The target is phosphopantetheine adenylyltransferase from Bacillota, with the sequence: MKVMYPGSFDPITTGHIDLIERCAKMFDHVVVAIMVNEKKSGTFTMSERLEMAHECLSHLSNVEVVIGEGLTIDFAEKQACPILIRGIRAVMDYENELQLATSNRVLNETIETLFLVASPKYSYISSSVAREIARYGGDLKGFVPQSVATRLYQKYDIVV

The starting nanobody, numbered sequentially along its chain, is: QVQLQESGGGLVQPGGSLRLSCAASGFTISDYTMSWVRQAPGEGREWVSDIVKLDDLKFYADSVKGRFTIARDNVKNTLYLLMDSLKSDDTAVYYCARSPIVIIKANGGSYDHWGQGTQVTVSS

Here is the predicted structure of the unmutated complex.
Amino acid sequence: MKVMYPGSFDPITTGHIDLIERCAKMFDHVVVAIMVNEKKSGTFTMSERLEMAHECLSHLSNVEVVIGEGLTIDFAEKQACPILIRGIRAVMDYENELQLATSNRVLNETIETLFLVASPKYSYISSSVAREIARYGGDLKGFVPQSVATRLYQKYDIVV
Amino acid sequence: QVQLQESGGGLVQPGGSLRLSCAASGFTISDYTMSWVRQAPGEGREWVSDIVKLDDLKFYADSVKGRFTIARDNVKNTLYLLMDSLKSDDTAVYYCARSPIVIIKANGGSYDHWGQGTQVTVSS
Repeated sequence: MKVMYPGSFDPITTGHIDLIERCAKMFDHVVVAIMVNEKKSGTFTMSERLEMAHECLSHLSNVEVVIGEGLTIDFAEKQACPILIRGIRAVMDYENELQLATSNRVLNETIETLFLVASPKYSYISSSVAREIARYGGDLKGFVPQSVATRLYQKYDIVV
Repeated sequence: QVQLQESGGGLVQPGGSLRLSCAASGFTISDYTMSWVRQAPGEGREWVSDIVKLDDLKFYADSVKGRFTIARDNVKNTLYLLMDSLKSDDTAVYYCARSPIVIIKANGGSYDHWGQGTQVTVSS
């Protein structure tokens, strides 16, 4: 079975990597889809996100990294991914994710959303938290891999 | 008509070098993700390298990183794989393939066209 894990990955974090590694053990193929959102500016370009994701995930033989456009459920169907994977860290994540999953089911009943619960040690990690820590020169150990930390510090002109 | 034709394979000694070419016709290679994939005897297909249409970013499998270089010549509409420091483990049929999307380390189903392949043999 082939599944899709969509997101902005701006940047990819240890929380994302944990969930993707767990998916890679449970499913035959995992598509990590970096989704374009033309209405939101990001911190990293699509090229930078693609590089970081590959650096973090290249050890997984059944994981491919793509850039996706348009509606997530349309892209998932086009990539033959009948299941969308989303991570849940907190109650607020669930409310937002349930709303999105419900909307996606209305648009395409053939695409299911499967929620994976974040491991406790990653429950406080997000791309926005990592970016905020980096912006103020904080220690990124445990939030992102070292290669991503280096790119975050460089993005904000932080001398470490 | 979309065609991909590989050439440049052959027999080479360990430590040697080889340059593979993939002549493309019927499309412009800079509009696609272009990839090299290899298949050793009795093995599944193994991803080797991509050059993606997004800023010509280049990606390599760990087994070839530092030894292989992917490139494309948009004037000649040709994809290349420069292989240095060849090992017996590099013996395989090498295919070029294209994908219409930005993708790294694609499985075989994500490519919409394949070449016929060229044999590379690294032996004493």

All structures and binding outcomes here are computed predictions, and none has been measured.

## Trial 1: F59I

What happens when F59I trades an aromatic ring in the binder's CDR2 loop for a branched aliphatic side chain? Computed binding goes down sharply. In the starting design, Phe59 lies against Leu50, Glu51 and His54 on a target helix, while the isoleucine variant cannot be placed reliably on the target. Both residues are hydrophobic, so the ring's breadth and flatness probably matter. The starting design remains the current lead.

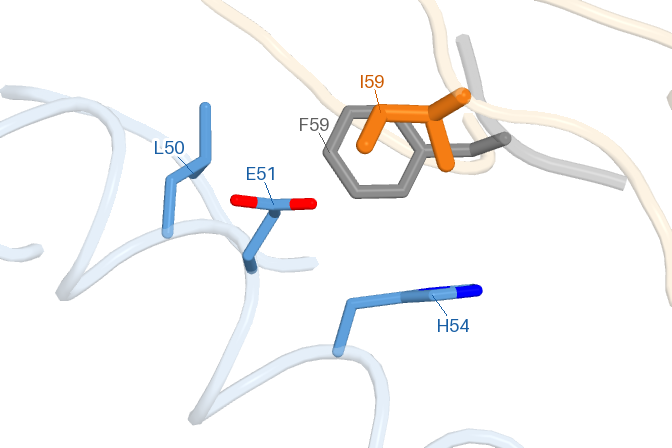
F59I beside target Leu50, Glu51 and His54, with the old side chain in gray, the new one in orange and target residues in blue. In every panel, a dashed line is a polar contact in that particular model; some don't hold up in repeat predictions, and the text doesn't count them.

## Trial 2: L57I

Does L57I, which only moves a branch point in a CDR2 side chain, make a difference? Computed binding goes down, and the replacement is set aside. The binder's Leu57 rests against target Ser47 and Glu51, and so does Ile57. The contacts alone do not explain the drop.

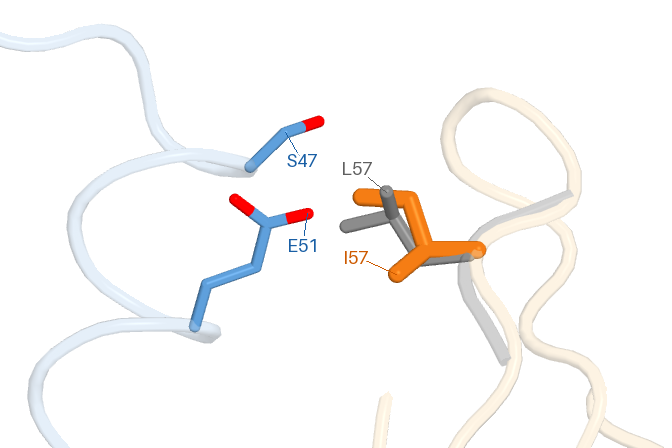
L57I with target Ser47 and Glu51.

## Trial 3: F59Y

Suppose binder position 59 keeps its ring and gains a hydroxyl: how does F59Y fare? It sends computed binding far down, so Phe59 stays. The phenylalanine's fit against target Leu50, Glu51 and His54 gives way to a complex too uncertain to interpret. An aromatic ring is evidently not enough, and the hydroxyl may lack either room or a hydrogen-bond partner.

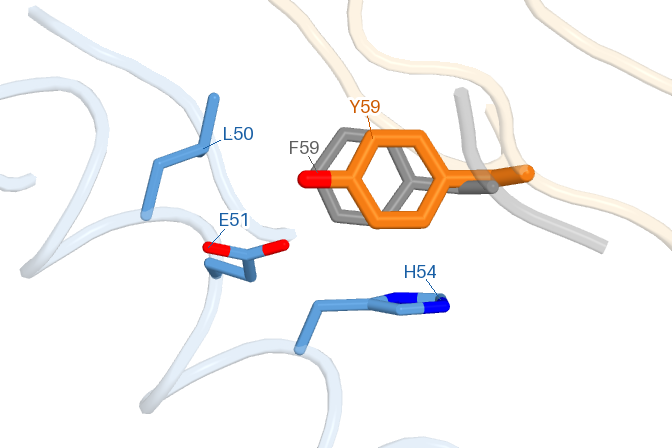
F59Y with target Leu50, Glu51 and His54.

## Trial 4: V52W

What does V52W do by putting the largest side chain at a small CDR2 position? Computed binding falls steeply, and the current lead is unchanged. The binder's Val52 only grazes target Leu50, and the tryptophan variant has no dependable binding arrangement. A light contact need not mean there is empty space nearby, and the indole may crowd its neighbours.

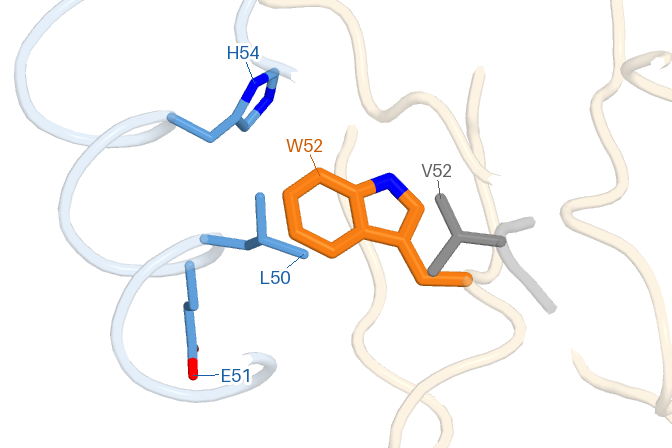
V52W near target Leu50, Glu51 and His54.

## Trial 5: V102W

How does the same exchange play out in the CDR3 loop, as V102W? Computed binding again goes down a long way, so valine is kept. The binder's Val102 touches Ile67 on a target strand, and their backbones are hydrogen bonded. With tryptophan, the prediction settles on no trustworthy complex. Backbone pairing requires a close approach, which a bulky ring could obstruct.

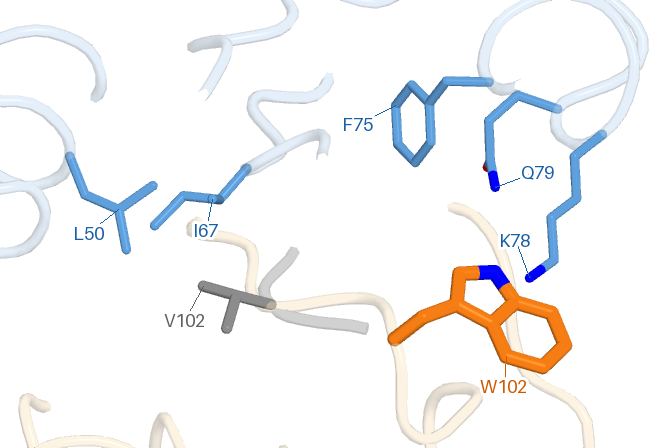
V102W laid onto the earlier design's pose, with target Leu50, Ile67, Phe75, Lys78 and Gln79.

## Trial 6: V102L

And V102L, which adds just one carbon? This too brings a large drop in computed binding and is discarded. Where Val102 pairs with target Ile67, the leucine variant cannot be positioned with any certainty. Valine branches at its beta carbon, next to the backbone, which favors an extended strand. Leucine and tryptophan both lack that branch, so shape may matter along with size.

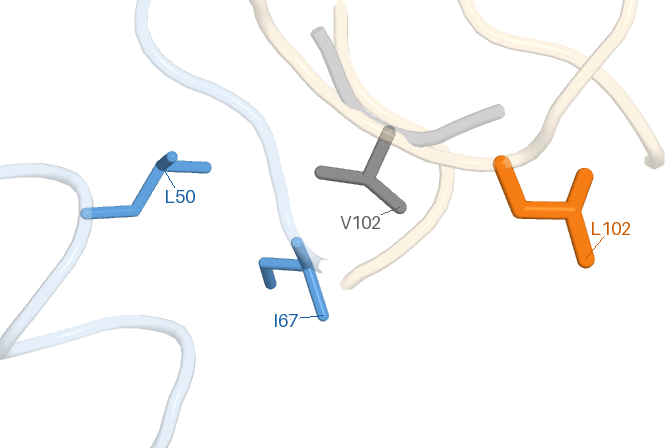
V102L laid onto the earlier design's pose, with target Leu50 and Ile67.

## Trial 7: I104M

What follows when I104M puts a flexible, unbranched side chain into CDR3? Computed binding goes down heavily, and Ile104 stays. This binder residue leans on target Leu50 and His54 while its backbone hydrogen bonds to that of target Val65, linking helix and strand. The methionine variant yields no reliable placement. Isoleucine's compact, branched shape plausibly serves both roles better.

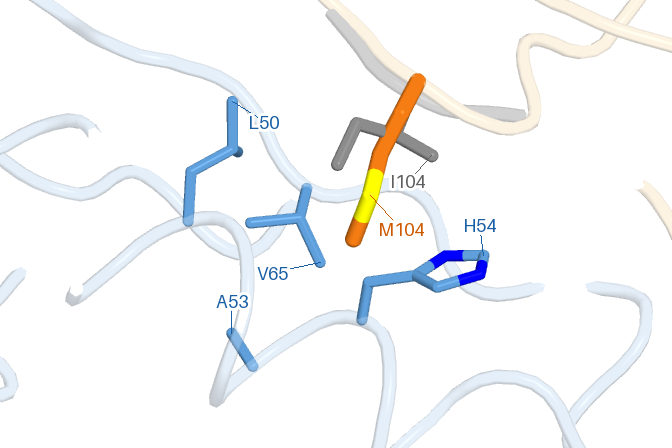
I104M among target Leu50, Ala53, His54 and Val65.

## Trial 8: N107T

What comes of N107T, an exchange of one small polar CDR3 residue for another? Computed binding goes up greatly, and this variant becomes the current lead. The binder's Asn107 hydrogen bonds to target Glu64 through backbone and side chain, yet Thr107 holds no lasting contact with the target. Elsewhere, binder Ile101 gains a contact with target Phe75. The loop may settle differently, exchanging polar bonds that compete with water for hydrophobic packing.

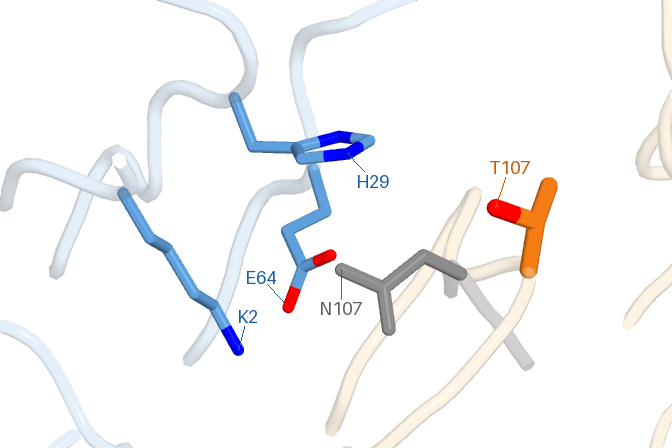
N107T near target Lys2, His29 and Glu64.

## Trial 9: L57I

With Thr107 in place, how does L57I behave? Computed binding goes down, as before, and leucine is retained. Ile57 still meets target Ser47 and Glu51, but the binder's Ile103 loses its contact with target Glu64. A small change in CDR2 may shift how CDR3 sits, although that loss does not accompany the earlier L57I result.

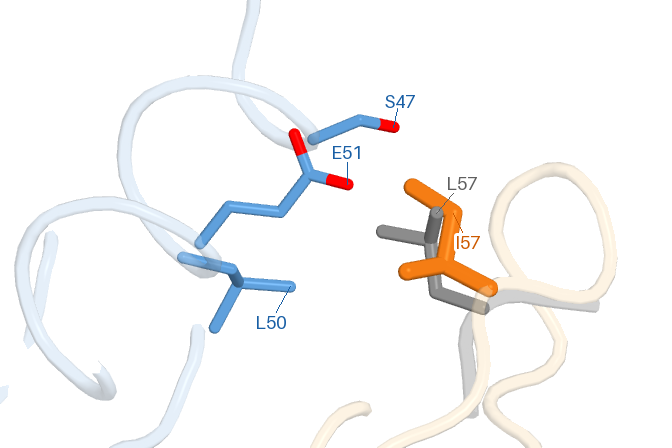
L57I with target Ser47, Leu50 and Glu51.

## Trial 10: L57V

What about a shorter side chain there, with L57V? The replacement lowers computed binding and is not carried forward. Val57 keeps leucine's contact with target Glu51 but loses target Ser47, while binder Val52 now settles against target Leu50. Since isoleucine and valine both fall short, this position seems to prefer leucine's branch point, farther from the backbone.

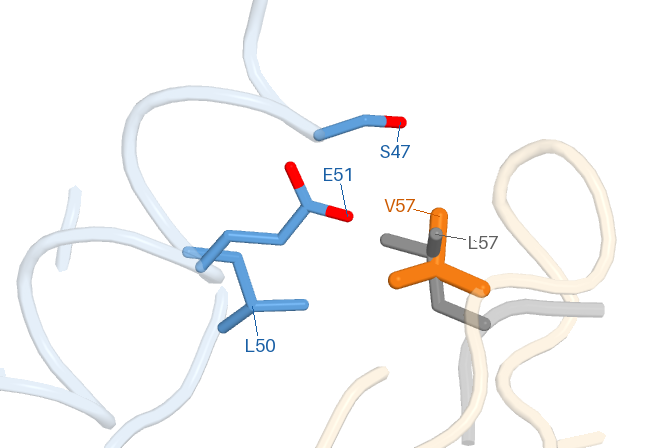
L57V with target Ser47, Leu50 and Glu51.

## Trial 11: F59N

How does the interface respond when F59N puts a small amide in place of the CDR2 ring? Computed binding goes down by a wide margin, leaving the current lead as it is. Phe59 covers target Leu50, Glu51 and His54, whereas the asparagine variant gives no credible docked structure. A short polar side chain probably cannot supply the nonpolar surface this stretch of helix favors.

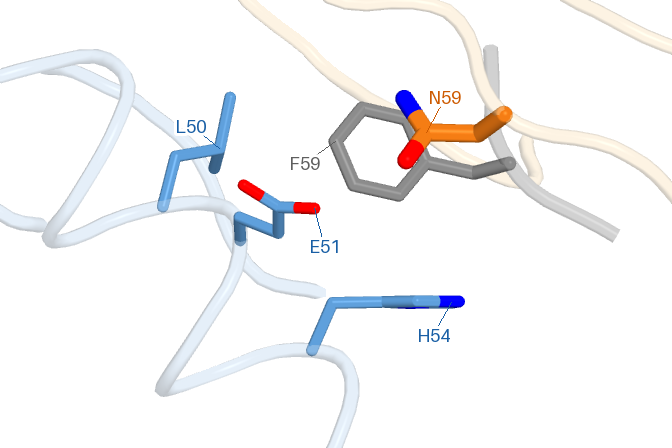
F59N with target Leu50, Glu51 and His54.

## Trial 12: F59Y

Where does F59Y land in the design that carries Thr107? Computed binding drops far below that of the current lead, which keeps Phe59. Once more, no dependable complex emerges to compare with phenylalanine's contacts at target Leu50, Glu51 and His54. Taken together, isoleucine, asparagine and tyrosine suggest a need for a flat, wholly nonpolar ring.

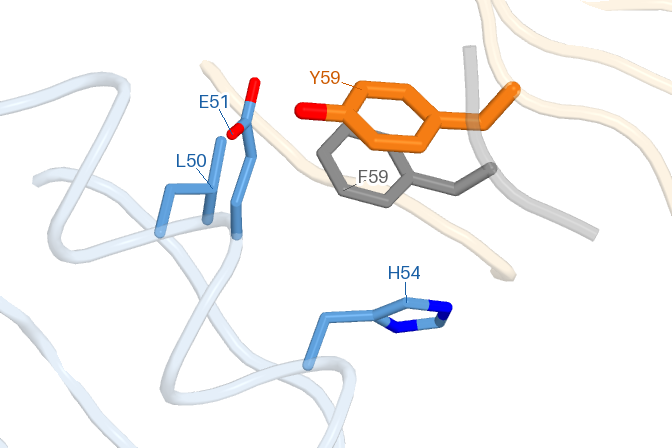
F59Y beside target Leu50, Glu51 and His54.

## Trial 13: I103V

What is the effect of trimming one carbon from CDR3 with I103V? Computed binding goes up, and the current lead now carries Val103 as well as Thr107. Like isoleucine, Val103 lies against Glu64 and Val66 on the target strand. The difference appears at binder Thr107, which now touches target His29 and hydrogen bonds to Glu64 through backbone and side chain. Valine preserves beta branching, and its smaller bulk may let the loop sit more comfortably.

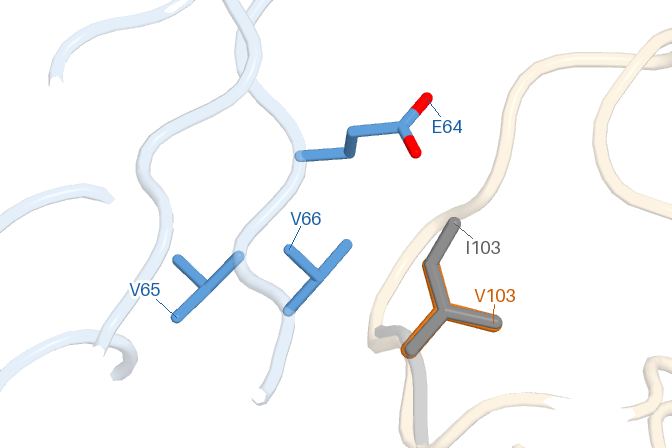
I103V along target Glu64, Val65 and Val66.

## Trial 14: V102F

Next to that valine, what does a phenyl ring do in V102F? It takes computed binding a long way down, so Val102 remains. In the current lead, this valine contacts target Leu50 as well as Ile67. Phe102 keeps the backbone hydrogen bonding and packing with Ile67 but loses Leu50. All the larger residues tried here fare badly, consistent with a snug site suited to a small, beta-branched side chain.

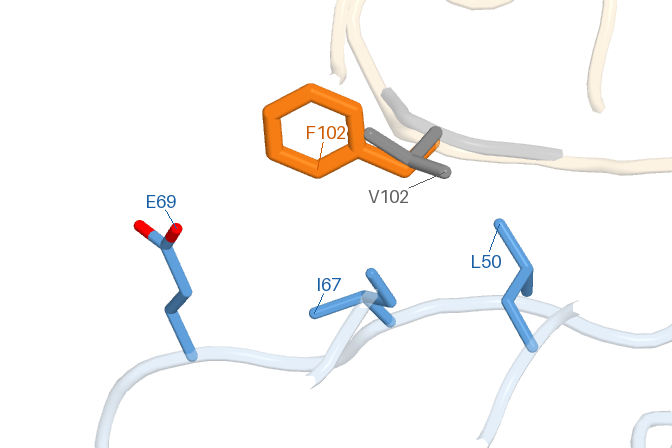
V102F with target Leu50, Ile67 and Glu69.

## Trial 15: I104Y

What if I104Y brings both a ring and a hydroxyl to CDR3? Computed binding goes down sharply, and isoleucine is kept. Tyr104 preserves the contacts with target Leu50 and His54 and the backbone pairing with Val65, even adding packing against Val65 and a hydrogen bond to His54. Meanwhile, binder Thr107 loses touch with target His29. Added contacts do not guarantee a gain, and, as with methionine, the cost may lie in giving up isoleucine's strand-favoring shape.

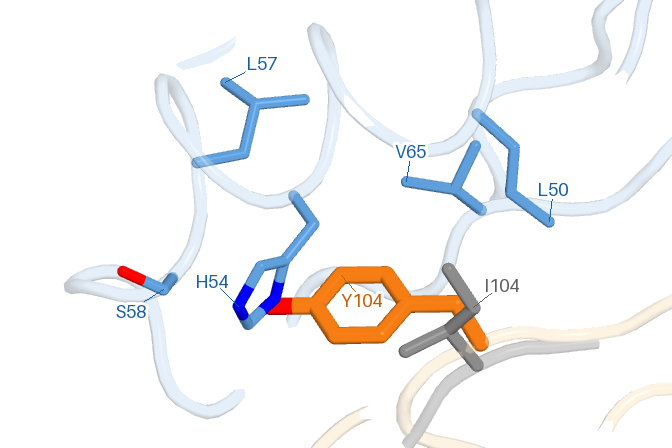
I104Y among the target's Leu50, His54, Leu57, Ser58 and Val65.

## Trial 16: A106G

Does removing a methyl group from CDR3 with A106G matter? Computed binding stays about level, and the current lead keeps alanine. Both Ala106 and Gly106 merely brush target Glu64, so the methyl appears to contribute little in this design.

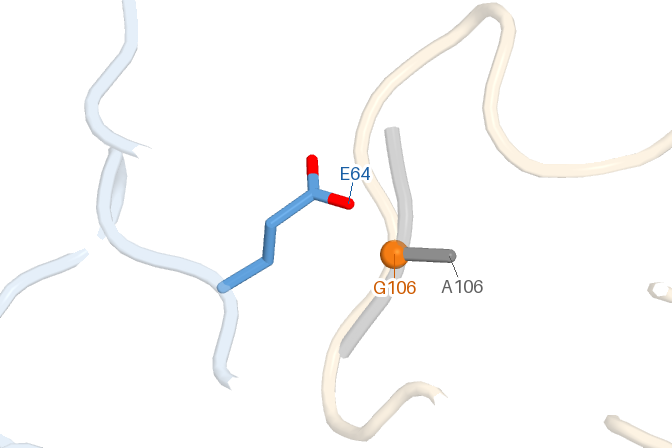
A106G beside target Glu64.

## Trial 17: K105G

What happens when K105G removes a long, charged side chain from CDR3? Computed binding goes up, and the replacement is carried forward. The binder's Lys105 hydrogen bonds to the backbone of target Ser58 and Leu60, whereas Gly105 only skims target Val63 and Glu64. Binder Thr107 also loses its contacts with target His29 and Glu64.

In exchange, the binder's framework engages further: the backbone of Tyr60 hydrogen bonds to target His54, and Asp62 both touches and hydrogen bonds to target Ser58. Removing the lysine may clear room for this approach, and glycine's flexibility could also help the loop turn.

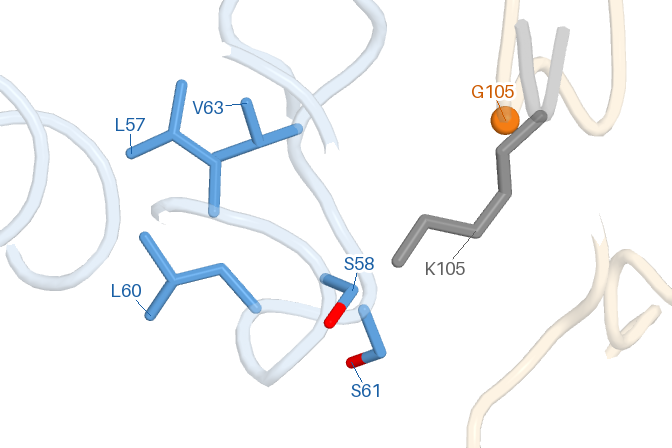
K105G near the target's Leu57, Ser58, Leu60, Ser61 and Val63.

## What does this target want from a binder?

The best design of the series combines N107T, I103V and K105G, with computed binding far above that of the start and a confidently predicted interface. Its sequence is: QVQLQESGGGLVQPGGSLRLSCAASGFTISDYTMSWVRQAPGEGREWVSDIVKLDDLKFYADSVKGRFTIARDNVKNTLYLLMDSLKSDDTAVYYCARSPIVVIGATGGSYDHWGQGTQVTVSS

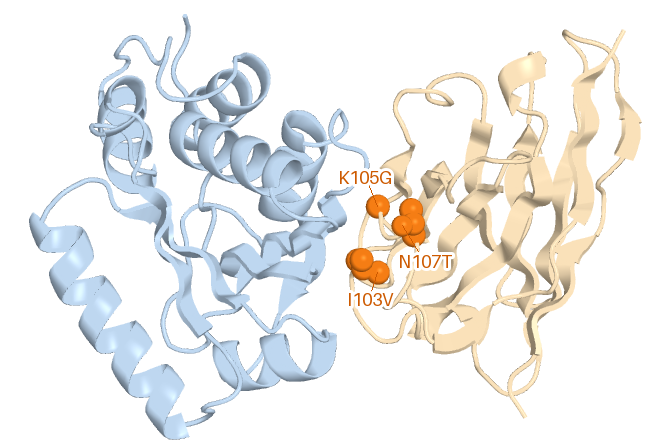
The whole final complex, with the target in pale blue, the binder in pale orange and side chains that differ from the start as orange spheres.

The predictions favor a binder that covers a target helix while pairing with the neighbouring strand. On the helix, they favor phenylalanine at binder position 59, against target Leu50, Glu51 and His54, and leucine at 57, against Ser47 and Glu51. Binder Trp47, Leu54 and Asp55 also contact this helix, though no trial varies them.

Along the strand, the predictions favor compact, beta-branched residues. Binder Val102 and Ile104 pair with the backbones of target Ile67 and Val65, respectively, and both reach Leu50. Between them, Val103 rests on target Glu64 and Val66. Farther along CDR3, glycine at 105 and threonine at 107 are preferred, apparently for contacts they permit elsewhere.

The replacements to avoid, by these predictions, are added bulk at binder positions 52 and 102, methionine or tyrosine at 104, beta branching at 57, and removing or hydroxylating the ring at 59.